# A minibinder against a Bowmanella DUF1415 protein

A loop phenylalanine, with glutamates close by in sequence, marked one side of the site on the DUF1415 domain-containing protein from Bowmanella. The rest of the site combined acidic and hydrophobic helical surfaces with a few strand residues. The starting binder had 71 residues and three helices.

Target sequence (possibly one domain of the protein): MTTTDNELINATQNWVSSVVVGLNFCPFARRELANTRYLVCRHPQIVRAIDALLDECAILDRQPEFATSLIIYPAFVTFEHYNQLLNEGNLALERCGLLGVYQLASFHPEYLFEGEPDNSPSHYTNRAPYPILHLLRESAVEQALKSYRDPESIPARNIARTQVLGNEELARMLDSCFSHGHKPT

Starting binder: PSRPMKLARLARARLKEEGRIKHPDPATLIAILAIVKKFYEENPGFHIDDEDELVEFFADKAEEHFKREAQ

Co-folded model of the target and the binder:
Amino acid sequence: MTTTDNELINATQNWVSSVVVGLNFCPFARRELANTRYLVCRHPQIVRAIDALLDECAILDRQPEFATSLIIYPAFVTFEHYNQLLNEGNLALERCGLLGVYQLASFHPEYLFEGEPDNSPSHYTNRAPYPILHLLRESAVEQALKSYRDPESIPARNIARTQVLGNEELARMLDSCFSHGHKPT
Amino acid sequence: PSRPMKLARLARARLKEEGRIKHPDPATLIAILAIVKKFYEENPGFHIDDEDELVEFFADKAEEHFKREAQ
């Protein structure tokens, strides 16, 4: 049985609220919960996936009330294939003159930070239930900075938090984002 | 977007490309942006004409900060 778009979005919303916001990995996300778009792009071809990204940029251009979009890409199952999408997405933003307007944050179920041991719990700051390109309005990120007390220490605090929780607990938190009986393959 | 945001984005990219940070995520961008803004506030006469040199200056500042926090 194929997971529906609504199930993908629900799992992602659960992840945002329980992991990203709940563990304070990205304080920007708490501010913008109501101003976030969620959409699913099922095309496995990078060209079609990039079309969806650029269409979303056009939507954000027209709807300034939204700060960000989470574009869910279930077809990009391997982290290697997903990284190709991420690289092409950044190139597309550059070619369209959007690099200073929007930027991409990367999330993937098997996310690995280069140069870290594979079993480091810190990878979980960027692991999500599904492959995601997080399309951010740069002006919204800059505005959000004004509300942080100690923004330069956020990366160290995130790493420390994942080390305290550990891989087993972080994996359970991610698994809890999925609805009953529907787990990713 | 502001000039500090552009510098933060370019500094993070350089740090990632040169293997000088391990987590080039949104939290790192926000941290670098904060470092850049604070430096200009504390050094109002500061100026480097060459953008590549300016990006390296802030990449170096950010790297030093992250190393201190990793202790």

Nothing was measured in the laboratory; all structures and effects were computed predictions. Each candidate carried one or two swaps in the binder and was compared with the parent sequence, the best design up to that point.

## The N-terminus and the acidic surfaces

With P1S, predicted affinity rose. Proline had only rested against target G100, whereas serine also formed a backbone-to-backbone hydrogen bond with it and both touched and hydrogen-bonded to target E138. The freer backbone and added hydroxyl probably suited this polar spot. S1 entered the parent sequence.

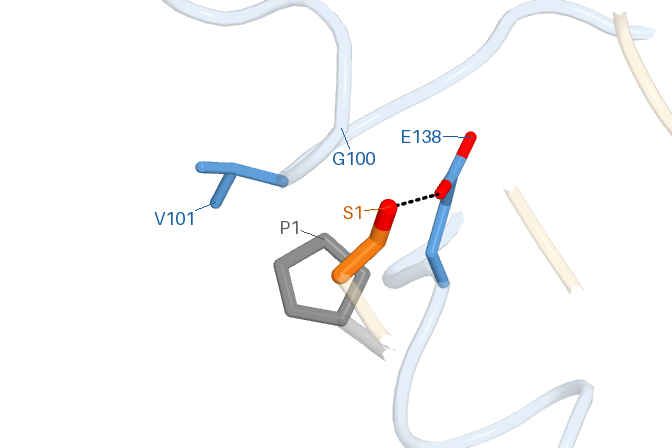
P1S beside target G100, V101 and E138, with the old side chain gray, the new one orange and target residues blue. Throughout, dashed lines are the polar contacts of just the one model drawn; the text goes by what most predictions agree on, which may be fewer bonds.

K22L, in the loop before helix 2, was expected to be a weaker binder and was set aside. Lysine had lain against target E116; leucine kept that contact and added target G115, while binder R9 lost its packing with target E138. A hydrophobic side chain may have been a poor neighbor for this acidic loop.

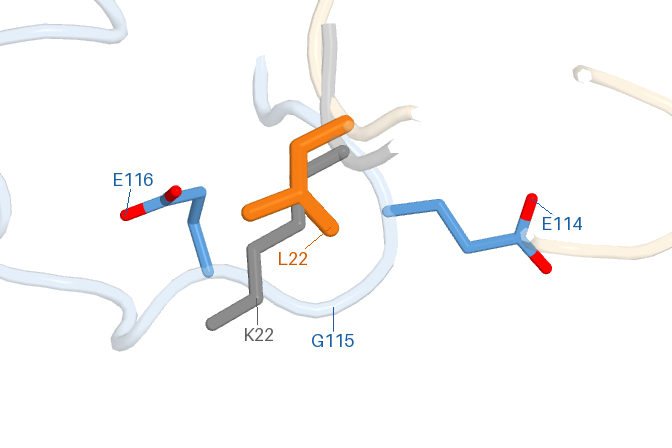
K22L near target E114, G115 and E116.

For L33A, in helix 2, predicted affinity was lower. Leucine had spanned target E142 and L145, but alanine reached only L145. Binder R12 and I30 gained contacts, while S1 lost its hold on target G100. The shorter side chain probably left this patch underfilled, and L33 was retained.

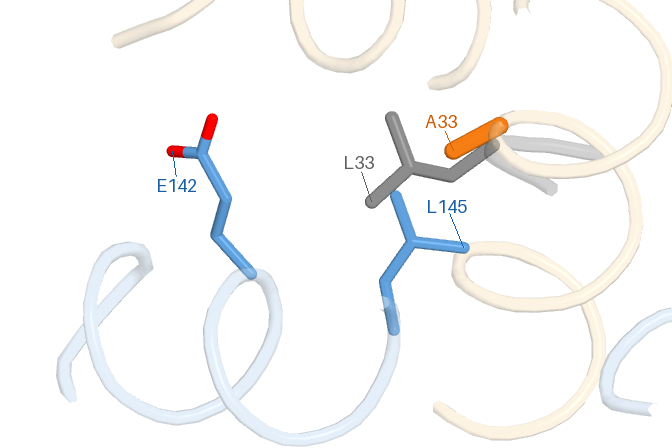
L33A with target E142 and L145.

The predicted effect of I35L/K38R, further along helix 2, was negative. Leucine met target E152 as isoleucine had, and arginine formed a salt bridge with that glutamate, which lysine had only grazed. Binder R9 lost its packing with target E138. The new bridge was not enough to favor the pair, and neither swap was kept or could be singled out.

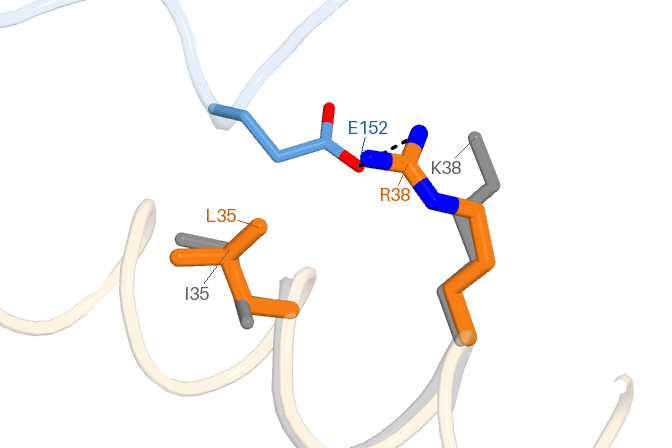
I35L/K38R beside target E152.

## The loop at F113 and the face of helix 2

K22S/D25N was more likely to bind, by the model. Serine only brushed target F113, E114 and E116, giving up lysine's closer contact with E116. Asparagine stayed against F113, like aspartate, and added hydrogen bonds to target T125 and N126. A neutral amide, able to donate as well as accept such bonds, plausibly fitted this acidic region better, although the swaps were not tested separately. Both were carried forward.

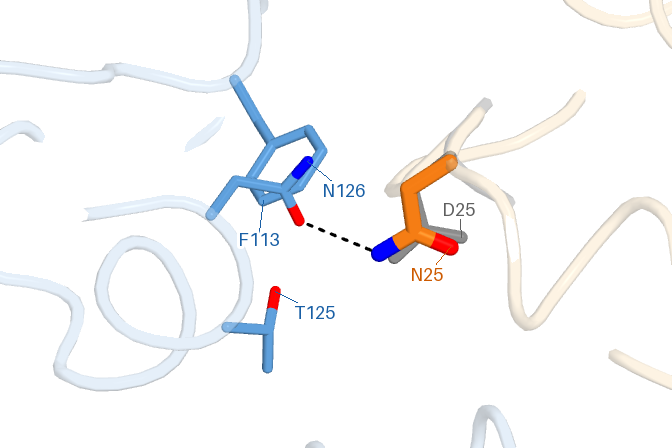
D25N with target F113, T125 and N126.

L29F, in helix 2, left predicted affinity about the same. The ring settled against target Q103, which leucine had scarcely reached, and binder K38 gained a salt bridge with target E152. Binder S1, M5 and L33 each lost some packing, perhaps offsetting those gains. The parent sequence kept L29.

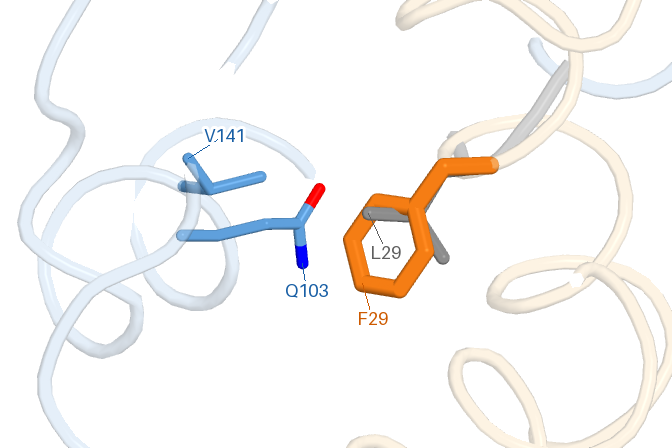
L29F near target Q103 and V141.

Predicted affinity fell sharply with A31I, which was rejected. Alanine in helix 2 had sat against target E152 and P155, and the model could not place the variant on the target with confidence. There were thus no reliable new contacts to examine, but a bulky, β-branched side chain probably had no room at so close an approach.

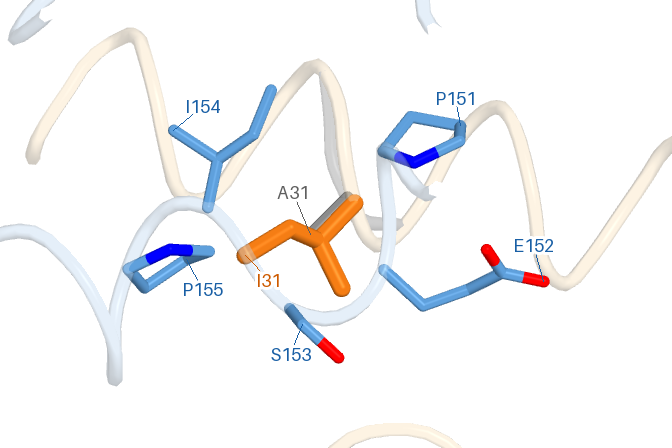
A31I laid onto the earlier design's pose, with target P151, E152, S153, I154 and P155.

The loop swap H23Y was less likely to bind, by the model. Histidine had nestled among target F113, E116, S122 and I159, hydrogen-bonding to S122. Tyrosine preserved all of this and added a hydrogen bond to E116, but binder N25 lost its bond to target T125. The larger ring may have disturbed the loop's fit, so H23 stayed.

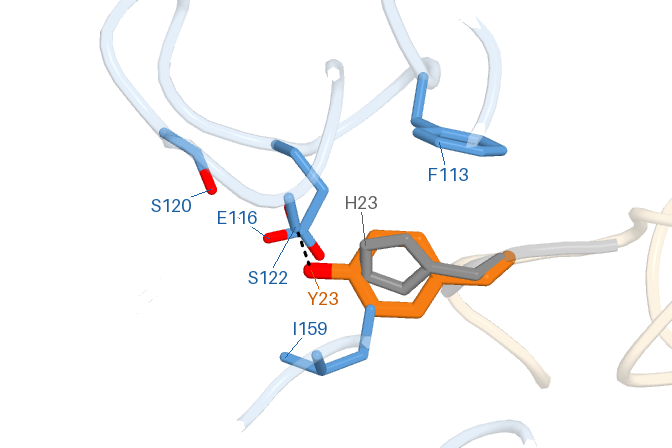
H23Y among target F113, E116, S120, S122 and I159.

A34V, in helix 2, lowered predicted affinity and was discarded. Valine added target L145 to alanine's contacts with target P151 and E152. Around it, binder I30 and K38 gained contacts, but L33, I35 and K37 lost packing with target E142, E152 and L145, respectively. The branched side chain may have wedged the helix out of position.

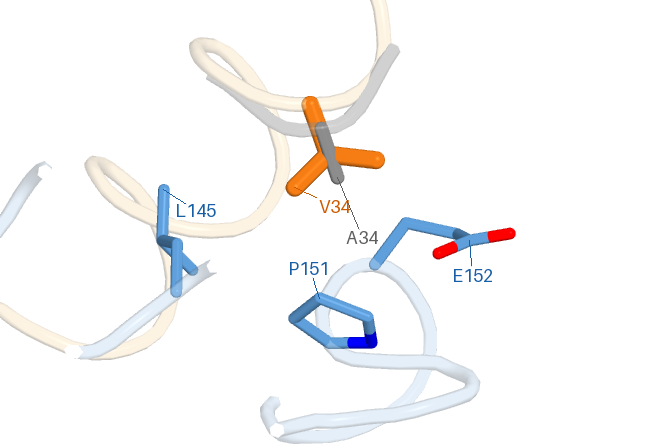
A34V with target L145, P151 and E152.

With A34S, predicted affinity was essentially unchanged. Serine preserved the contacts with target P151 and E152 and added a hydrogen bond to E152, with no evident benefit. Taken with valine, this suggested that small size mattered more here than polarity. A34 remained in the parent sequence.

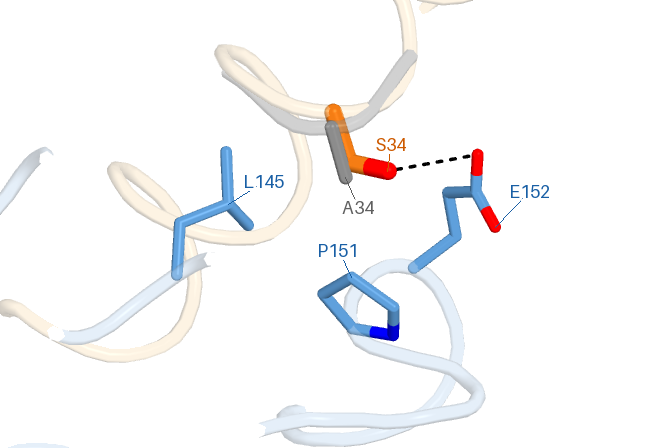
A34S with target L145, P151 and E152.

## Helix 1, the loop and their neighbors

R12S/N25F was expected to be a much weaker binder. Arginine in helix 1 had only skimmed target Q103, and serine made no lasting contact. Phenylalanine abandoned asparagine's partners, target F113, T125 and N126, for target Q103 and L104. Binder H23 also came away from F113, and S1 from target G100. A displaced loop was a plausible cause, though R12S could have contributed. Neither swap was kept.

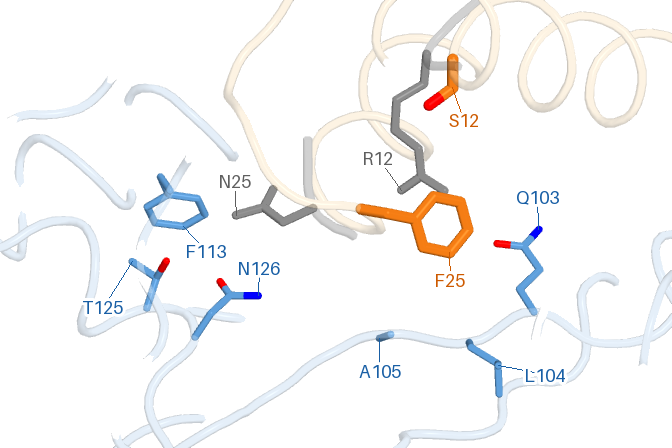
R12S/N25F with target Q103, L104, A105, F113, T125 and N126.

For R9M/F66L, the predicted effect was negative, and the pair was dropped. Arginine in helix 1 had formed a salt bridge with target E138; uncharged methionine only grazed that residue and target Q103. In helix 3, leucine lay against target P155, which phenylalanine had hardly reached. Losing the charge pair may have mattered, but binder S1, L33 and E69 also lost packing, and neither swap was isolated.

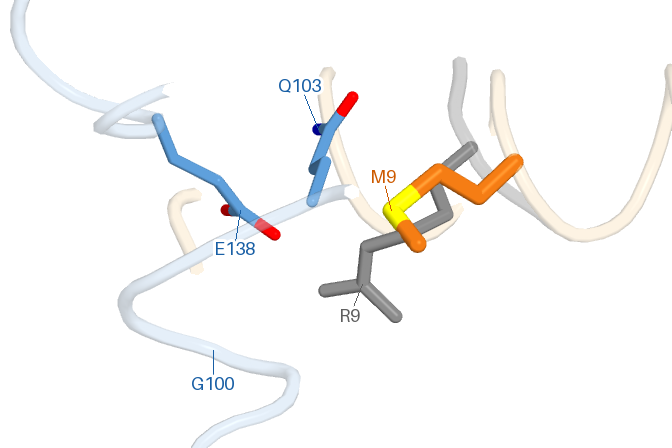
R9M near target G100, Q103 and E138.

Predicted affinity was lower for H23Q/P24A. Glutamine hydrogen-bonded to target E116 and S122 and still touched target F113 and I159, but lacked histidine's packing against E116 and S122. Alanine lost proline's contact with F113, and binder N25 lost its bond to target T125. Removing both rings probably loosened the loop's fit, and the parent sequence kept them.

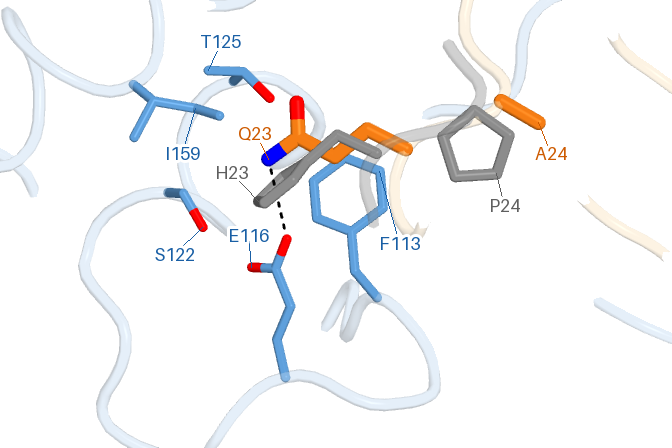
H23Q/P24A with target F113, E116, S122, T125 and I159.

A27S/E69R was expected to bind more weakly and was not adopted. Serine in helix 2 kept alanine's contacts with target I154 and P155, placing a hydroxyl against nonpolar side chains. In helix 3, arginine still touched target S153 but lost glutamate's hydrogen bond to it and the contact with target A156. Either change could have been responsible.

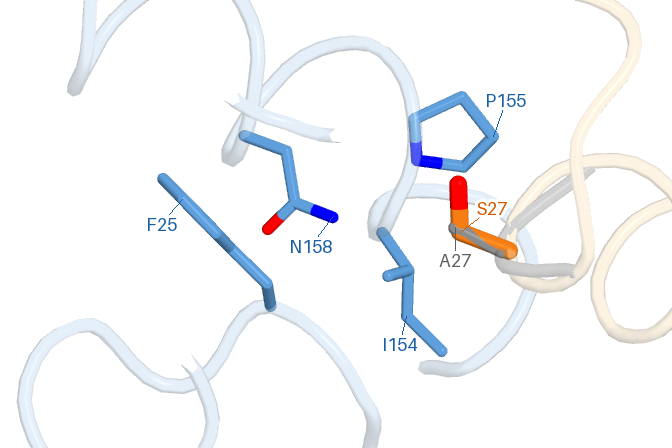
A27S near the target's F25, I154, P155 and N158.

## The start of helix 2 and the end of helix 3

P26L raised predicted affinity. At the start of helix 2, proline had touched target A105, whereas leucine reached both A105 and target L136 on the strands. Better coverage of this hydrophobic patch apparently outweighed the loss of binder N25's hydrogen bond to target T125 and of some packing by binder A27 and A34. L26 joined the parent sequence.

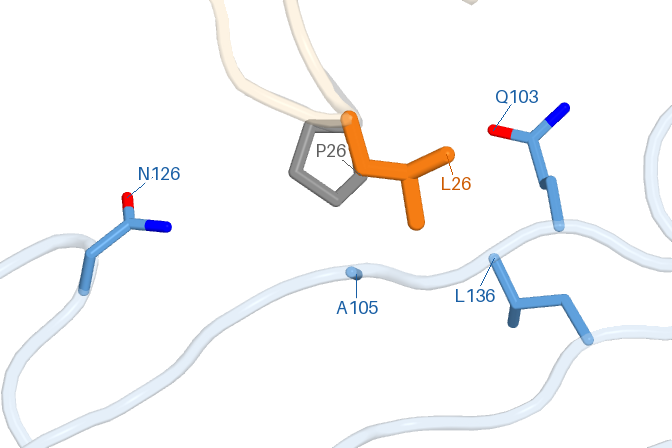
P26L with target Q103, A105, N126 and L136.

With N25A/L29V, predicted affinity fell, and both swaps were left behind. Alanine stayed against target F113 but could not reproduce asparagine's hydrogen bond to target N126. Valine, like leucine, made only glancing contact with target Q103. The missing bond offered one explanation, although valine's poorer helix propensity offered another.

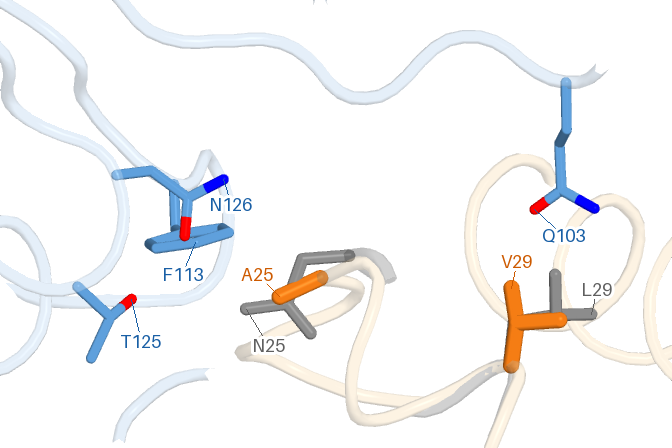
N25A/L29V with target Q103, F113, T125 and N126.

The predicted effect of E69Q, in helix 3, was neutral. Glutamine reproduced glutamate's hydrogen bond to target S153 and its packing with S153 and A156, suggesting that the negative charge was dispensable. The parent sequence kept E69.

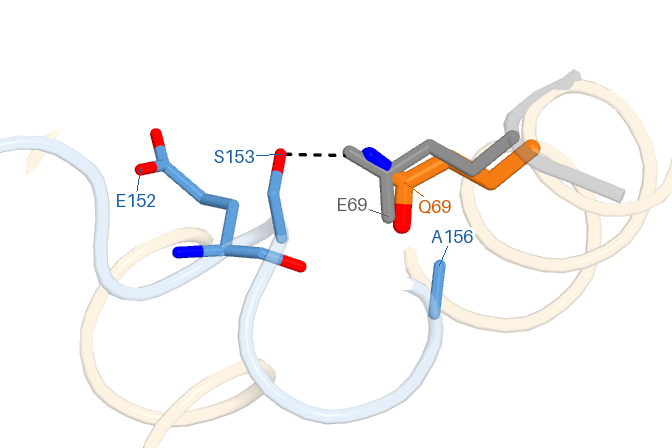
E69Q with target E152, S153 and A156.

F66H was about as likely to bind as the parent sequence, by the model, and was not taken up. Phenylalanine had only brushed target E152 and P155, and histidine made no persistent contact. Small shifts occurred elsewhere, but this helix 3 position appeared peripheral to the interface.

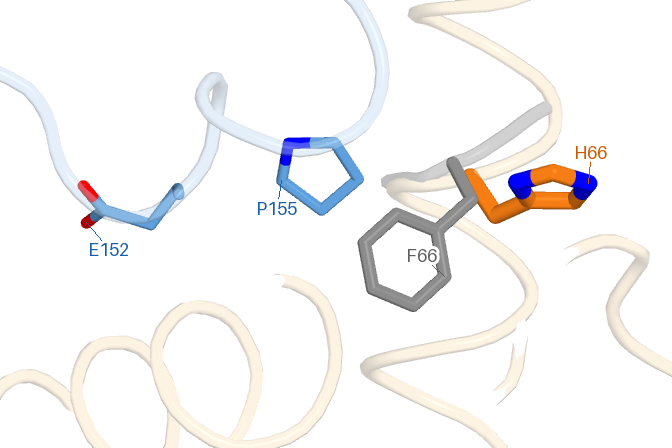
F66H near target E152 and P155.

## The interface as a whole

The best design was P1S/K22S/D25N/P26L. Its predicted affinity was much higher than that of the starting binder, and its interface was modelled with confidence.

Final binder: SSRPMKLARLARARLKEEGRISHPNLATLIAILAIVKKFYEENPGFHIDDEDELVEFFADKAEEHFKREAQ

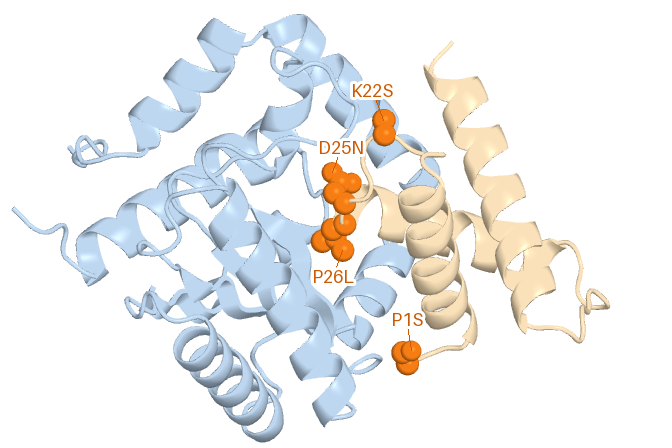
The final complex, with the target pale blue, the binder pale orange and the side chains that differ from the start as orange spheres.

Near the N-terminus, the predictions favored serine at binder position 1, hydrogen-bonded to target G100 and E138. In the loop, they favored H23 over tyrosine and, with less certainty because these swaps came in pairs, P24 against target F113 and a neutral amide at position 25 bonded to target N126. Evidence for the salt bridge from binder R9 to target E138 was similarly indirect.

Along helix 2, the predictions favored leucine at position 26 to cover target A105 and L136, and at position 33 to cover target E142 and L145. Small side chains suited the close approaches to target P151, E152 and P155: alanine at binder position 31, and alanine or serine at 34. In helix 3, either glutamate or glutamine at position 69 served target S153.

The predictions disfavored branched bulk at binder position 34 and especially 31, leucine at 22, and shortening of L33. Added hydrogen bonds or salt bridges did not reliably raise predicted affinity, particularly when neighboring residues lost contacts of their own.